Q: A tryptophan on the terminase large subunit sits against a nanobody's CDR1 and CDR2 in the complex at hand.

The target, possibly one domain of the protein, is: MNEWLDDVDIARYEDLYKTNPRRARIVCDGDWGVAEGLVFDNFEVKEFDWLKVFKRTQEKAHGSDFGFTHDPTTLISTVVDIKNKELWIYDEHYEKGMLTDEIYQMYVDKGYKDALIVADSAEKRLIAEIKRKGIPNIKPSIKGQGSIMQGVQFIQGFKIYVHPTCVHTIEELNTYTFDQDKEGNWLNQPIDRNNHLLDGLRYSLERFHLPHKQTKTNVRKNISTIKSMGL

The starting nanobody is: QGQLVESGGGLVQPGGSLRLSCADAGDIFSFYFMAWYRQAPGKERELVAKISNTGKTKYADFVKGRFTISRDNAKSTLYLQMNSLKPEDTAMYYCARLFRVSRGTWLPYWGQGTRVTVSA

Structure prediction before any mutation:
């Protein structure tokens, strides 16, 4: 049971990567090791150099979810280690009220002009506009291919490392639970909240578990992908 | 946004009671584990009680049934009912949102604190 985190100093979410201070660290025992109902339980916040990880894996994924007034537009960037079943989330963007030009500029400013970016297929017109502006490899998520739970189950097979600067991702990981019925039983579907970066993550990883064959109900593990990850 | 504001502290006689409240702005309160900590002058901040997102509770040994942590998710408010107060309970009491950083490891995000003084 880990009692102390050397590198993480937390006072407020927005201060995480500007961080300072000194905080008493909470020692948690196994009785409280898992927040009840978290969709992604296997994560760790830690400092890391994403370039060093990328040199070994040669695999990155970028995902976006689009919003405006009530929901943010998001970007989440991850180094993917399929062999060791690790996801290294190293960059995020989280902002309401972004216009198309601002989204384009955000991608450019982060150095993702030529990156493969997978974005919410509900916004195909916006994707086309951003592509025309100069993000040639942005594309929609795979529409109609499997349930949300298929993507969730794929991610659940990984250890997630999150850079401390990804404060909104850390908040979503802490608050993204399965839904509950009136009697408090956990349902086999996640809440439709606290998911704007995590939906982007799910979109960004679609190519790793392959297009799901058309079915009505289907959460399906991609068995060949799982076997190639050495599960 | 997401700030924690404690209230309900004050001066009370030994054997008395106080109820502390902690208001959490925003609508994500129900998803977090929450806690009360306290810090007496010259001492380290220490856990008093914690409560899970589903209402399971755990108390420091010194509480011994005198305090009760509870939450009202509809009002985004955490409570600490303190009974049978003793002079050694005199401290600044802090609400905390427990911020998970790995499996089994949590760090507090602190409120500003509310002062409790127990003296004749």
């Amino acid at each position: 049971m880990n009692e102390w985190l050397d590198d993480v100093d937390i006072a407020r979410y927005e201060d995480l990567y500007k961080t300072n201070p000194r905080r008493a660290r909470i020692v948690c025992d196994g009785d409280w090791g898992v927040a009840e109902g978290l969709v992604f339980d296997n994560f760790e916040v830690k400092e890391f150099d994403w370039l060093k990880v990328f040199k070994r894996t040669q695999e990155k994924a970028h995902g976006s979810d689009f919003g405006f007034t009530h929901d943010p537009t998001t970007l989440i960037s991850t180094v993917v280690d399929i062999k060791n079943k690790e996801l290294w989330i190293y960059d995020e963007h989280y902002e309401k009220g972004m216009l198309t030009d601002e989204i384009y500029q955000m991608y450019v400013d982060k150095g993702y002009k030529d990156a493969l970016i997978v974005a919410d297929s509900a916004e195909k017109r916006l994707i086309a506009e951003i592509k025309r502006k100069g993000i040639p490899n942005i594309k929609p998520s795979i529409k109609g291919q499997g349930s949300i739970m298929q993507g969730v189950q794929f991610i659940q097979g990984f250890k997630i490392y999150v850079h401390p600067t990804c404060v909104h991702t850390i908040e979503e990981l802490n608050t993204y639970t399965f839904d509950q019925d009136k009697e408090g039983n956990w349902l086999n579907q996640p809440i439709d909240r606290n998911n704007h970066l995590l939906d982007g993550l799910r979109y960004s990883l679609e190519r790793f578990h392959l297009p799901h064959k058309q079915t009505k109900t289907n959460v399906r593990k991609n068995i060949s992908t799982i076997k190639s990850m050495g599960l | 946004q997401g700030q924690l504001v404690e209230s309900g502290g004050g001066l009370v006689q030994p054997g008395g009671s106080l109820r502390l409240s902690c208001a959490d702005a925003g609508d994500i309160f129900s998803f977090y584990f929450m806690a009360w900590y306290r810090q007496a002058p010259g001492k380290e901040r220490e856990l008093v009680a914690k409560i899970s997102n589903t209402g399971k509770t755990k108390y420091a040994d010194f509480v011994k049934g005198r305090f009760t942590i509870s939450r009202d998710n509809a009002k985004s408010t955490l409570y600490l009912q303190m009974n049978s107060l003793k002079p050694e309970d005199t401290a600044m009491y802090y609400c905390a949102r427990l911020f998970r950083v790995s499996r089994g490891t949590w760090l507090p995000y602190w409120g500003q604190g509310t002062r409790v003084t127990v003296s004749a």

How should I read the trials?

A: Structures and binding effects alike are predictions, and experiments might show something different. Numbering runs sequentially along each chain, not by an antibody scheme. Every replacement is in the binder, and each trial is compared with the baseline, the best design so far.

Q: Is weaker binding predicted with p.Phe99Tyr, p.Arg100Leu and p.Gly104Ala?

A: Yes, weaker binding is expected. Leu100 still lies against target Phe43 but lacks arginine's hydrogen bonds to the backbone of target Gly33 and Asp41. That is a plausible cost, though the other replacements may contribute. Tyr99 stays on target Tyr13, and Ala104 only grazes the surface.

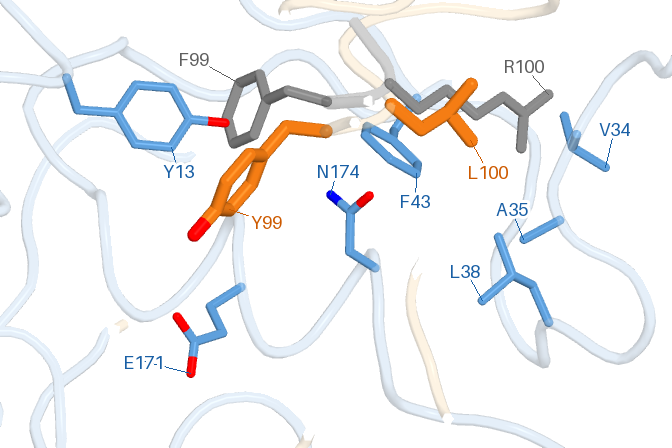
Replacements p.Arg100Leu and p.Phe99Tyr near target Tyr13, Phe43 and Asn174, with old side chains gray, new ones orange and target residues blue. Throughout, dashed lines are the polar contacts of just the one model drawn; a bond that most other predictions lack is treated as absent in the text.

Q: What is the expected affinity change for p.Asp27Gln with p.Thr105Asp?

A: A large decrease. Asp105 trades threonine's packing on target Leu5 for a salt bridge with target Arg25, while position 27 stays peripheral. The binder shifts and loses packing on target Ile26, Ala35 and Asn42, which may outweigh the new charge pair.

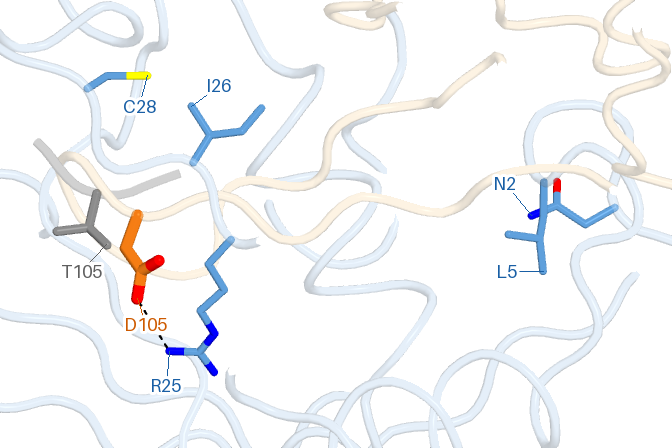
Replacement p.Thr105Asp near target Leu5 and Arg25.

Q: Is p.Arg97Lys with p.Gly104Leu a predicted improvement?

A: No, a large step backward. Position 97 has no lasting target contact either way, and Leu104 only brushes target Cys28 and Gly30. The contacts don't explain the loss, though glycine may permit a loop shape that leucine disfavors.

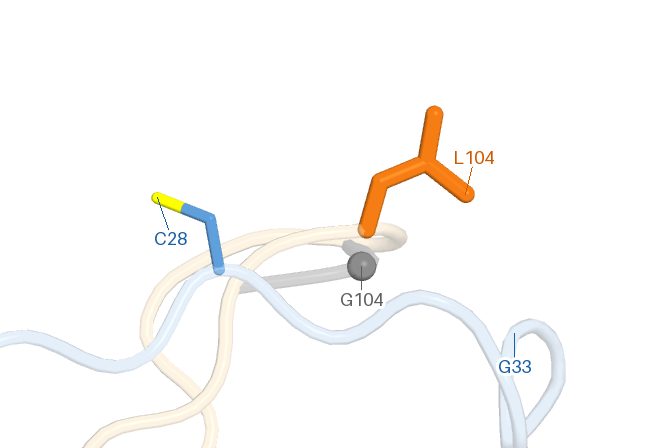
Replacement p.Gly104Leu near target Cys28 and Gly33.

Q: Is p.Tyr32Leu with p.Trp106Tyr expected to enhance or reduce affinity?

A: It is expected to enhance it, and both replacements enter the baseline. Trp106 rests on target Ile26, Cys28 and Ala35, whereas Tyr106, in a shifted pose, hydrogen-bonds to target Glu36. A smaller ring with a hydroxyl may suit that acidic neighbor. Leu32 keeps target Thr175 but leaves Asn174, and neither replacement can take sole credit.

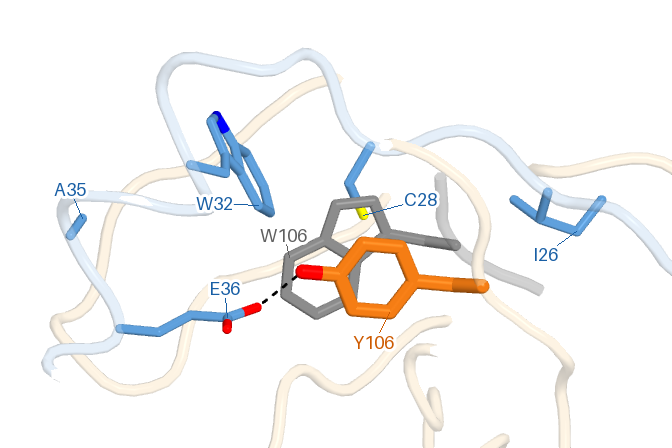
Replacement p.Trp106Tyr near target Ile26, Cys28 and Glu36.

Q: Assess whether p.Val101Tyr with p.Tyr106Met is likely to gain or lose predicted affinity.

A: It is likely to lose a great deal. Met106 meets target Cys28 and Trp32 but gives up the hydrogen bond to target Glu36. Tyr101 retains the backbone pairing with target Val45 and reaches target Tyr17. The pose moves, perhaps to accommodate that larger ring.

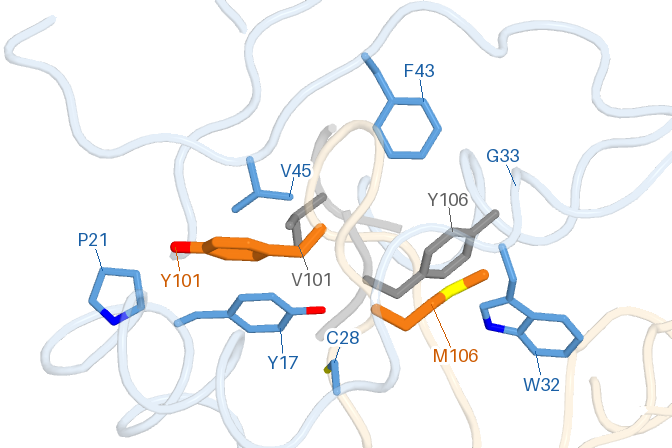
Replacements p.Val101Tyr and p.Tyr106Met near target Tyr17, Cys28, Trp32 and Val45.

Q: Would weaker binding be expected with p.Ile28His, p.Phe33Ile and p.Arg103Tyr?

A: Yes, that is the prediction. His28 keeps target Thr175 but loses Glu171, and Ile33 keeps target Trp32 but loses Glu36. Position 103 hardly engages either way. Binder Phe99 also leaves target Glu171, so thinner packing overall may be responsible.

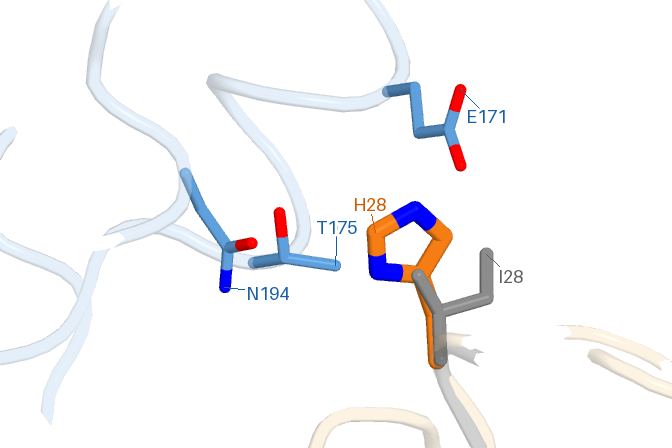
Replacement p.Ile28His near target Glu171 and Thr175, with the old binder overlaid on the new pose.

Q: What affinity change is expected from p.Phe31Glu with p.Arg103His?

A: A decrease. Phe31 spreads across target Thr175, Ile191 and Arg193. Glu31 forms a salt bridge with that arginine but loses the isoleucine, suggesting that a charge pair may not replace the ring's broad nonpolar surface. The pose also shifts, and His103 finds no stable partner.

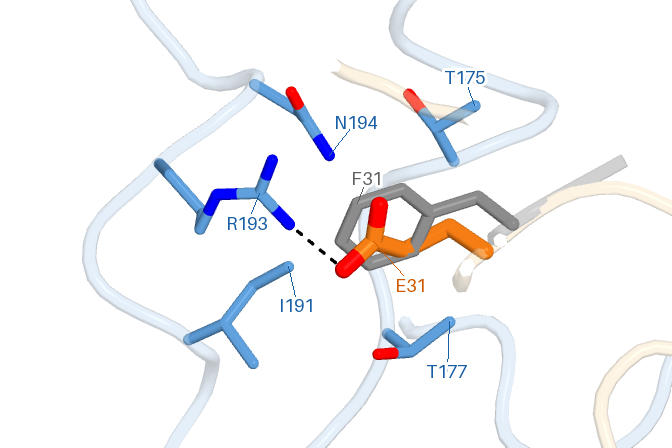
Replacement p.Phe31Glu near target Thr175, Ile191 and Arg193.

Q: Does p.Leu98Asn with p.Tyr106Trp improve predicted binding?

A: No, it is a step backward. Trp106 lies against target Trp32 and pairs with the backbone of target Val27, but the hydrogen bond to target Glu36 disappears. Asn98 loses a faint contact with target Asn174. This fits a preference for tyrosine at 106 without isolating it.

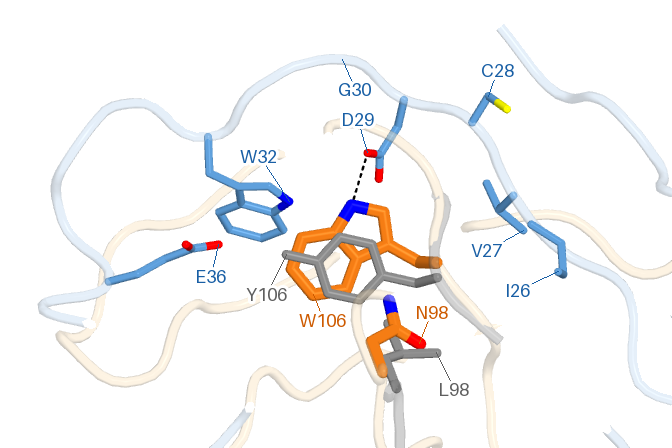
Replacements p.Tyr106Trp and p.Leu98Asn near target Val27, Trp32 and Glu36.

Q: Is p.Leu32Tyr with p.Phe99Ile expected to be affinity-enhancing or affinity-reducing?

A: It is expected to be enhancing, and both are carried forward. The restored Tyr32 spans target Asn174 and Thr175 again. Ile99 keeps target Tyr13 while releasing Glu171 and Asn174, and binder Arg103 regains a salt bridge with target Asp41. The smaller side chain at 99 may let its neighbors settle better.

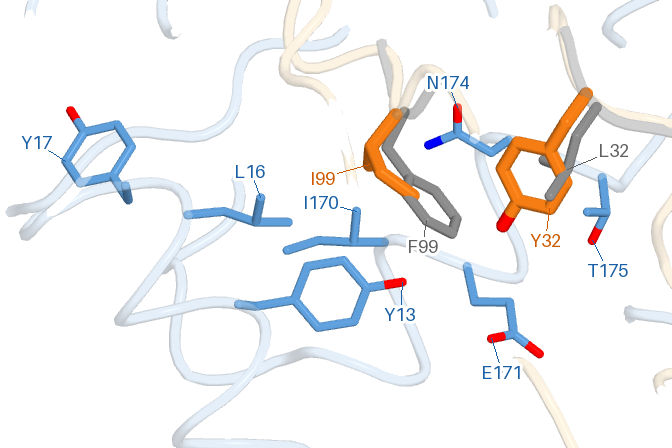
Replacements p.Phe99Ile and p.Leu32Tyr near target Tyr13, Asn174 and Thr175.

Q: Assess the likely effect of p.Ile99Tyr with p.Val101Leu.

A: A large loss of affinity is predicted. Tyr99 still meets target Tyr13, and Leu101 keeps the backbone bond to target Val45 while adding target Tyr17. These contacts don't account for the loss, although both side chains grow and crowding is possible.

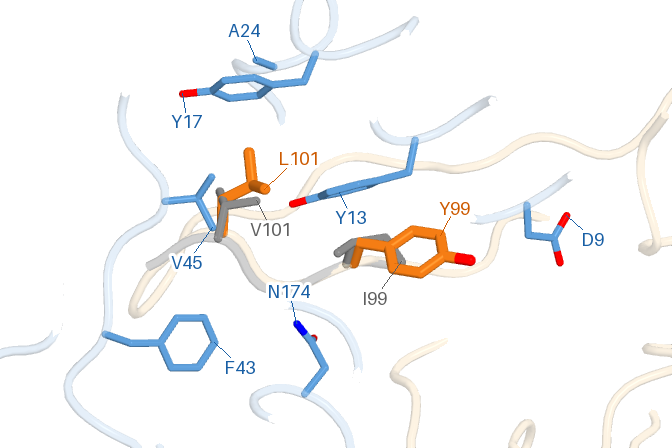
Replacements p.Val101Leu and p.Ile99Tyr near target Tyr13, Tyr17 and Val45.

Q: Would the variant with p.Lys58Val, p.Tyr106Phe and p.Pro108Trp be expected to bind less well?

A: Yes, far weaker binding is predicted, and the variant cannot be placed reliably. In the baseline, Lys58 forms a salt bridge with target Asp29, Tyr106 lies along target Val27, and Pro108 sits on target Ala24. Removing the charge, dropping the hydroxyl or swapping a compact proline for tryptophan could each matter.

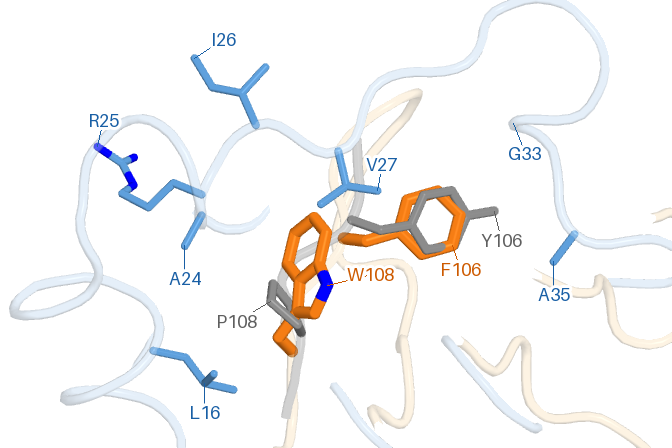
Replacements p.Tyr106Phe and p.Pro108Trp overlaid on the earlier pose, near target Ala24, Ile26 and Val27.

Q: What is the expected affinity change for p.Val101Phe with p.Thr105Ile?

A: A large decrease, again with no trustworthy pose. Baseline Val101 packs and pairs backbones with target Val45, while Thr105 skims target Arg25 and Cys28. Every enlargement at 101 so far accompanies a steep predicted loss, which suggests limited room, although none comes alone.

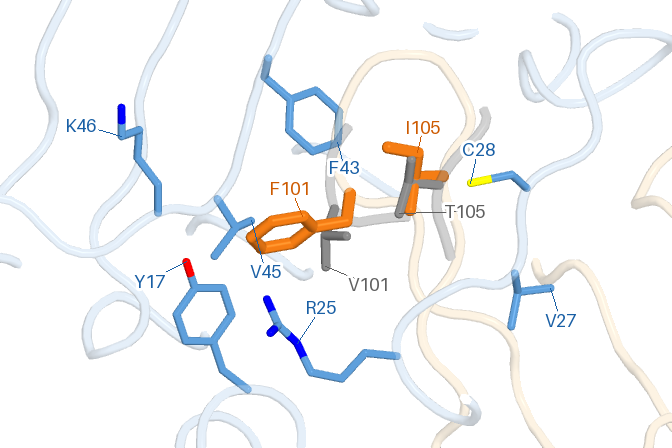
Replacements p.Val101Phe and p.Thr105Ile overlaid on the earlier pose, near target Arg25, Cys28 and Val45.

Q: Is p.Lys56Tyr with p.Thr105Phe an improvement over the baseline?

A: No, predicted binding falls sharply. Tyr56 reaches target Ala35, where lysine only grazes target Trp32, and Phe105 finds little to lean on despite its size. Elsewhere, binder Lys58 loses its salt bridge with target Asp29, and binder Phe31 leaves target Thr177. These changes don't clearly explain so large a drop.

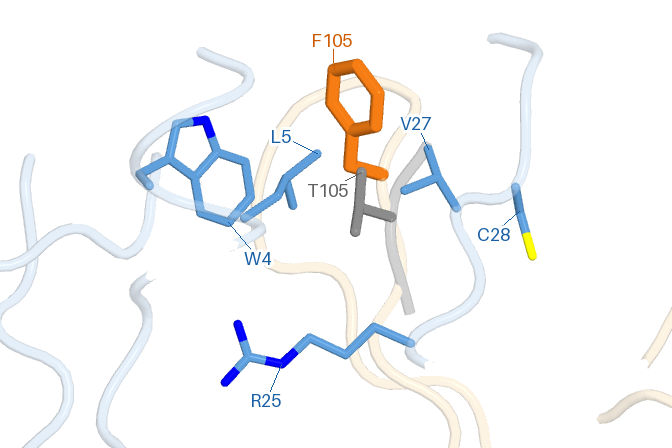
Replacement p.Thr105Phe near target Arg25, Val27 and Cys28.

Q: Are p.Ile28Thr, p.Phe33Leu and p.Thr54Arg together expected to enhance or reduce affinity?

A: They are expected to enhance it, and all join the baseline. Thr54 has no steady partner, whereas Arg54 lies against target Ala35 and Trp186, so reach may matter more than charge. Leu33 keeps target Trp32 and adds Glu36, while Thr28 keeps target Thr175 but leaves Glu171. Binder Arg97 also gains a hydrogen bond to target Tyr13. The credit belongs to the set.

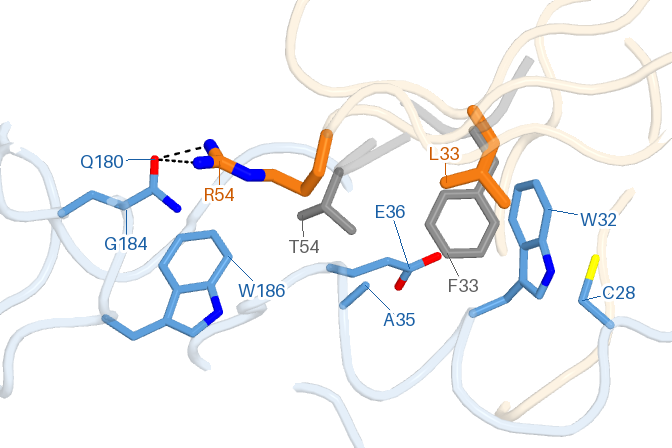
Replacements p.Phe33Leu and p.Thr54Arg near target Trp32, Ala35, Glu36 and Trp186.

Q: Assess whether p.Ile99Thr, p.Ser102Arg and p.Tyr109Glu are likely to raise or lower predicted affinity.

A: The variant is predicted to lose affinity. Arg102 adds a salt bridge with target Glu44, but Thr99 gives up target Tyr13 and Tyr17, and Glu109 loses tyrosine's hold on target Arg12 and Tyr13. The pose shifts, and the lost packing probably outweighs the added charge pairing.

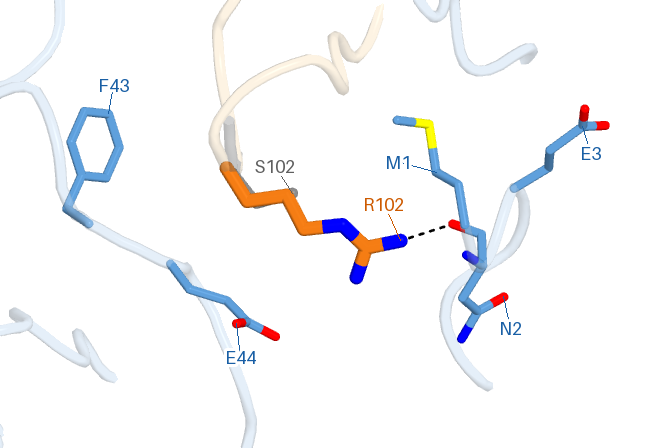
Replacement p.Ser102Arg near target Phe43 and Glu44.

Q: Would weaker binding be expected with p.Thr57Phe and p.Tyr106Val?

A: Yes, much weaker binding is predicted. Val106 preserves the backbone bond to target Ile26 but loses the packing on target Cys28 and the hydrogen bond to target Glu36, and the binder moves. Position 57 only skims target Trp32 either way, so the missing tyrosine is the likelier cause.

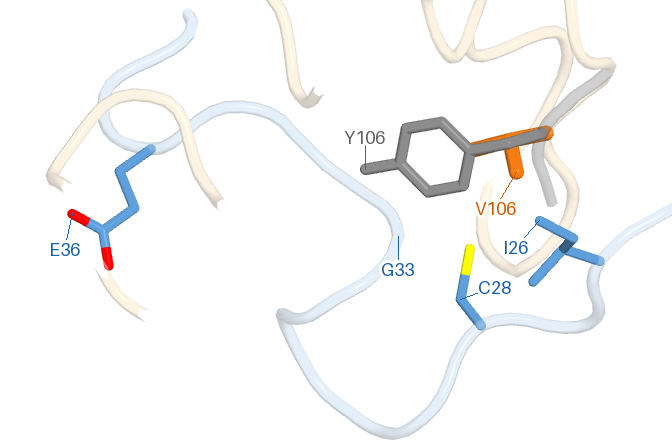
Replacement p.Tyr106Val near target Ile26, Cys28 and Glu36.

Q: What affinity change is expected for p.Lys50Ile with p.Arg103Ala?

A: None to speak of, so the baseline stays. Ile50 rests on target Trp32 as lysine does, suggesting that a hydrocarbon surface suffices there. Ala103 loses the salt bridge with target Asp41 and the packing on target Asn42. Those contacts may be dispensable, unless the replacements offset each other.

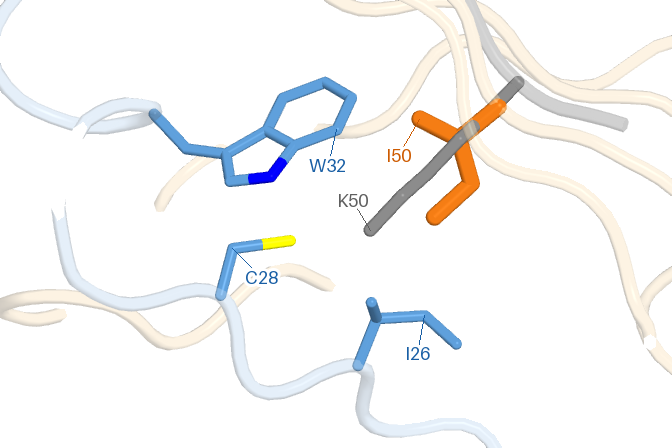
Replacement p.Lys50Ile near target Ile26, Cys28 and Trp32.

Q: Which design comes out best overall?

A: The one carrying p.Ile28Thr, p.Phe33Leu, p.Thr54Arg, p.Phe99Ile and p.Trp106Tyr. It is predicted to bind far better than the start, with a confidently modelled interface.

Its sequence is: QGQLVESGGGLVQPGGSLRLSCADAGDTFSFYLMAWYRQAPGKERELVAKISNRGKTKYADFVKGRFTISRDNAKSTLYLQMNSLKPEDTAMYYCARLIRVSRGTYLPYWGQGTRVTVSA

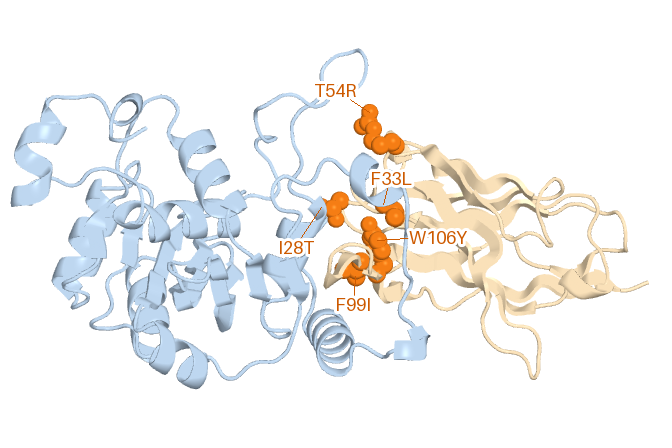
The whole final complex, with the target pale blue, the binder pale orange and side chains that differ from the start as orange spheres.

Q: What does this target want from a binder?

A: With the caution that replacements come in groups, the predictions favor a CDR3 with tyrosine at 106, within reach of target Glu36, and a compact valine at 101 against target Val45. They also favor Ile99 and Tyr109 around target Tyr13, Arg100 for polar bonds and packing near target Phe43, and glycine at 104.

In the other loops, they favor aromatic Phe31 and Tyr32 with a small Thr28 around target Thr175, Leu33 on target Trp32, and a long Arg54 reaching target Trp186. Binder positions 50 and 103 appear more tolerant.

They argue against added bulk at 101 or 104, replacing Thr105 with an acidic or larger hydrophobic residue, and giving up broad packing for a new salt bridge.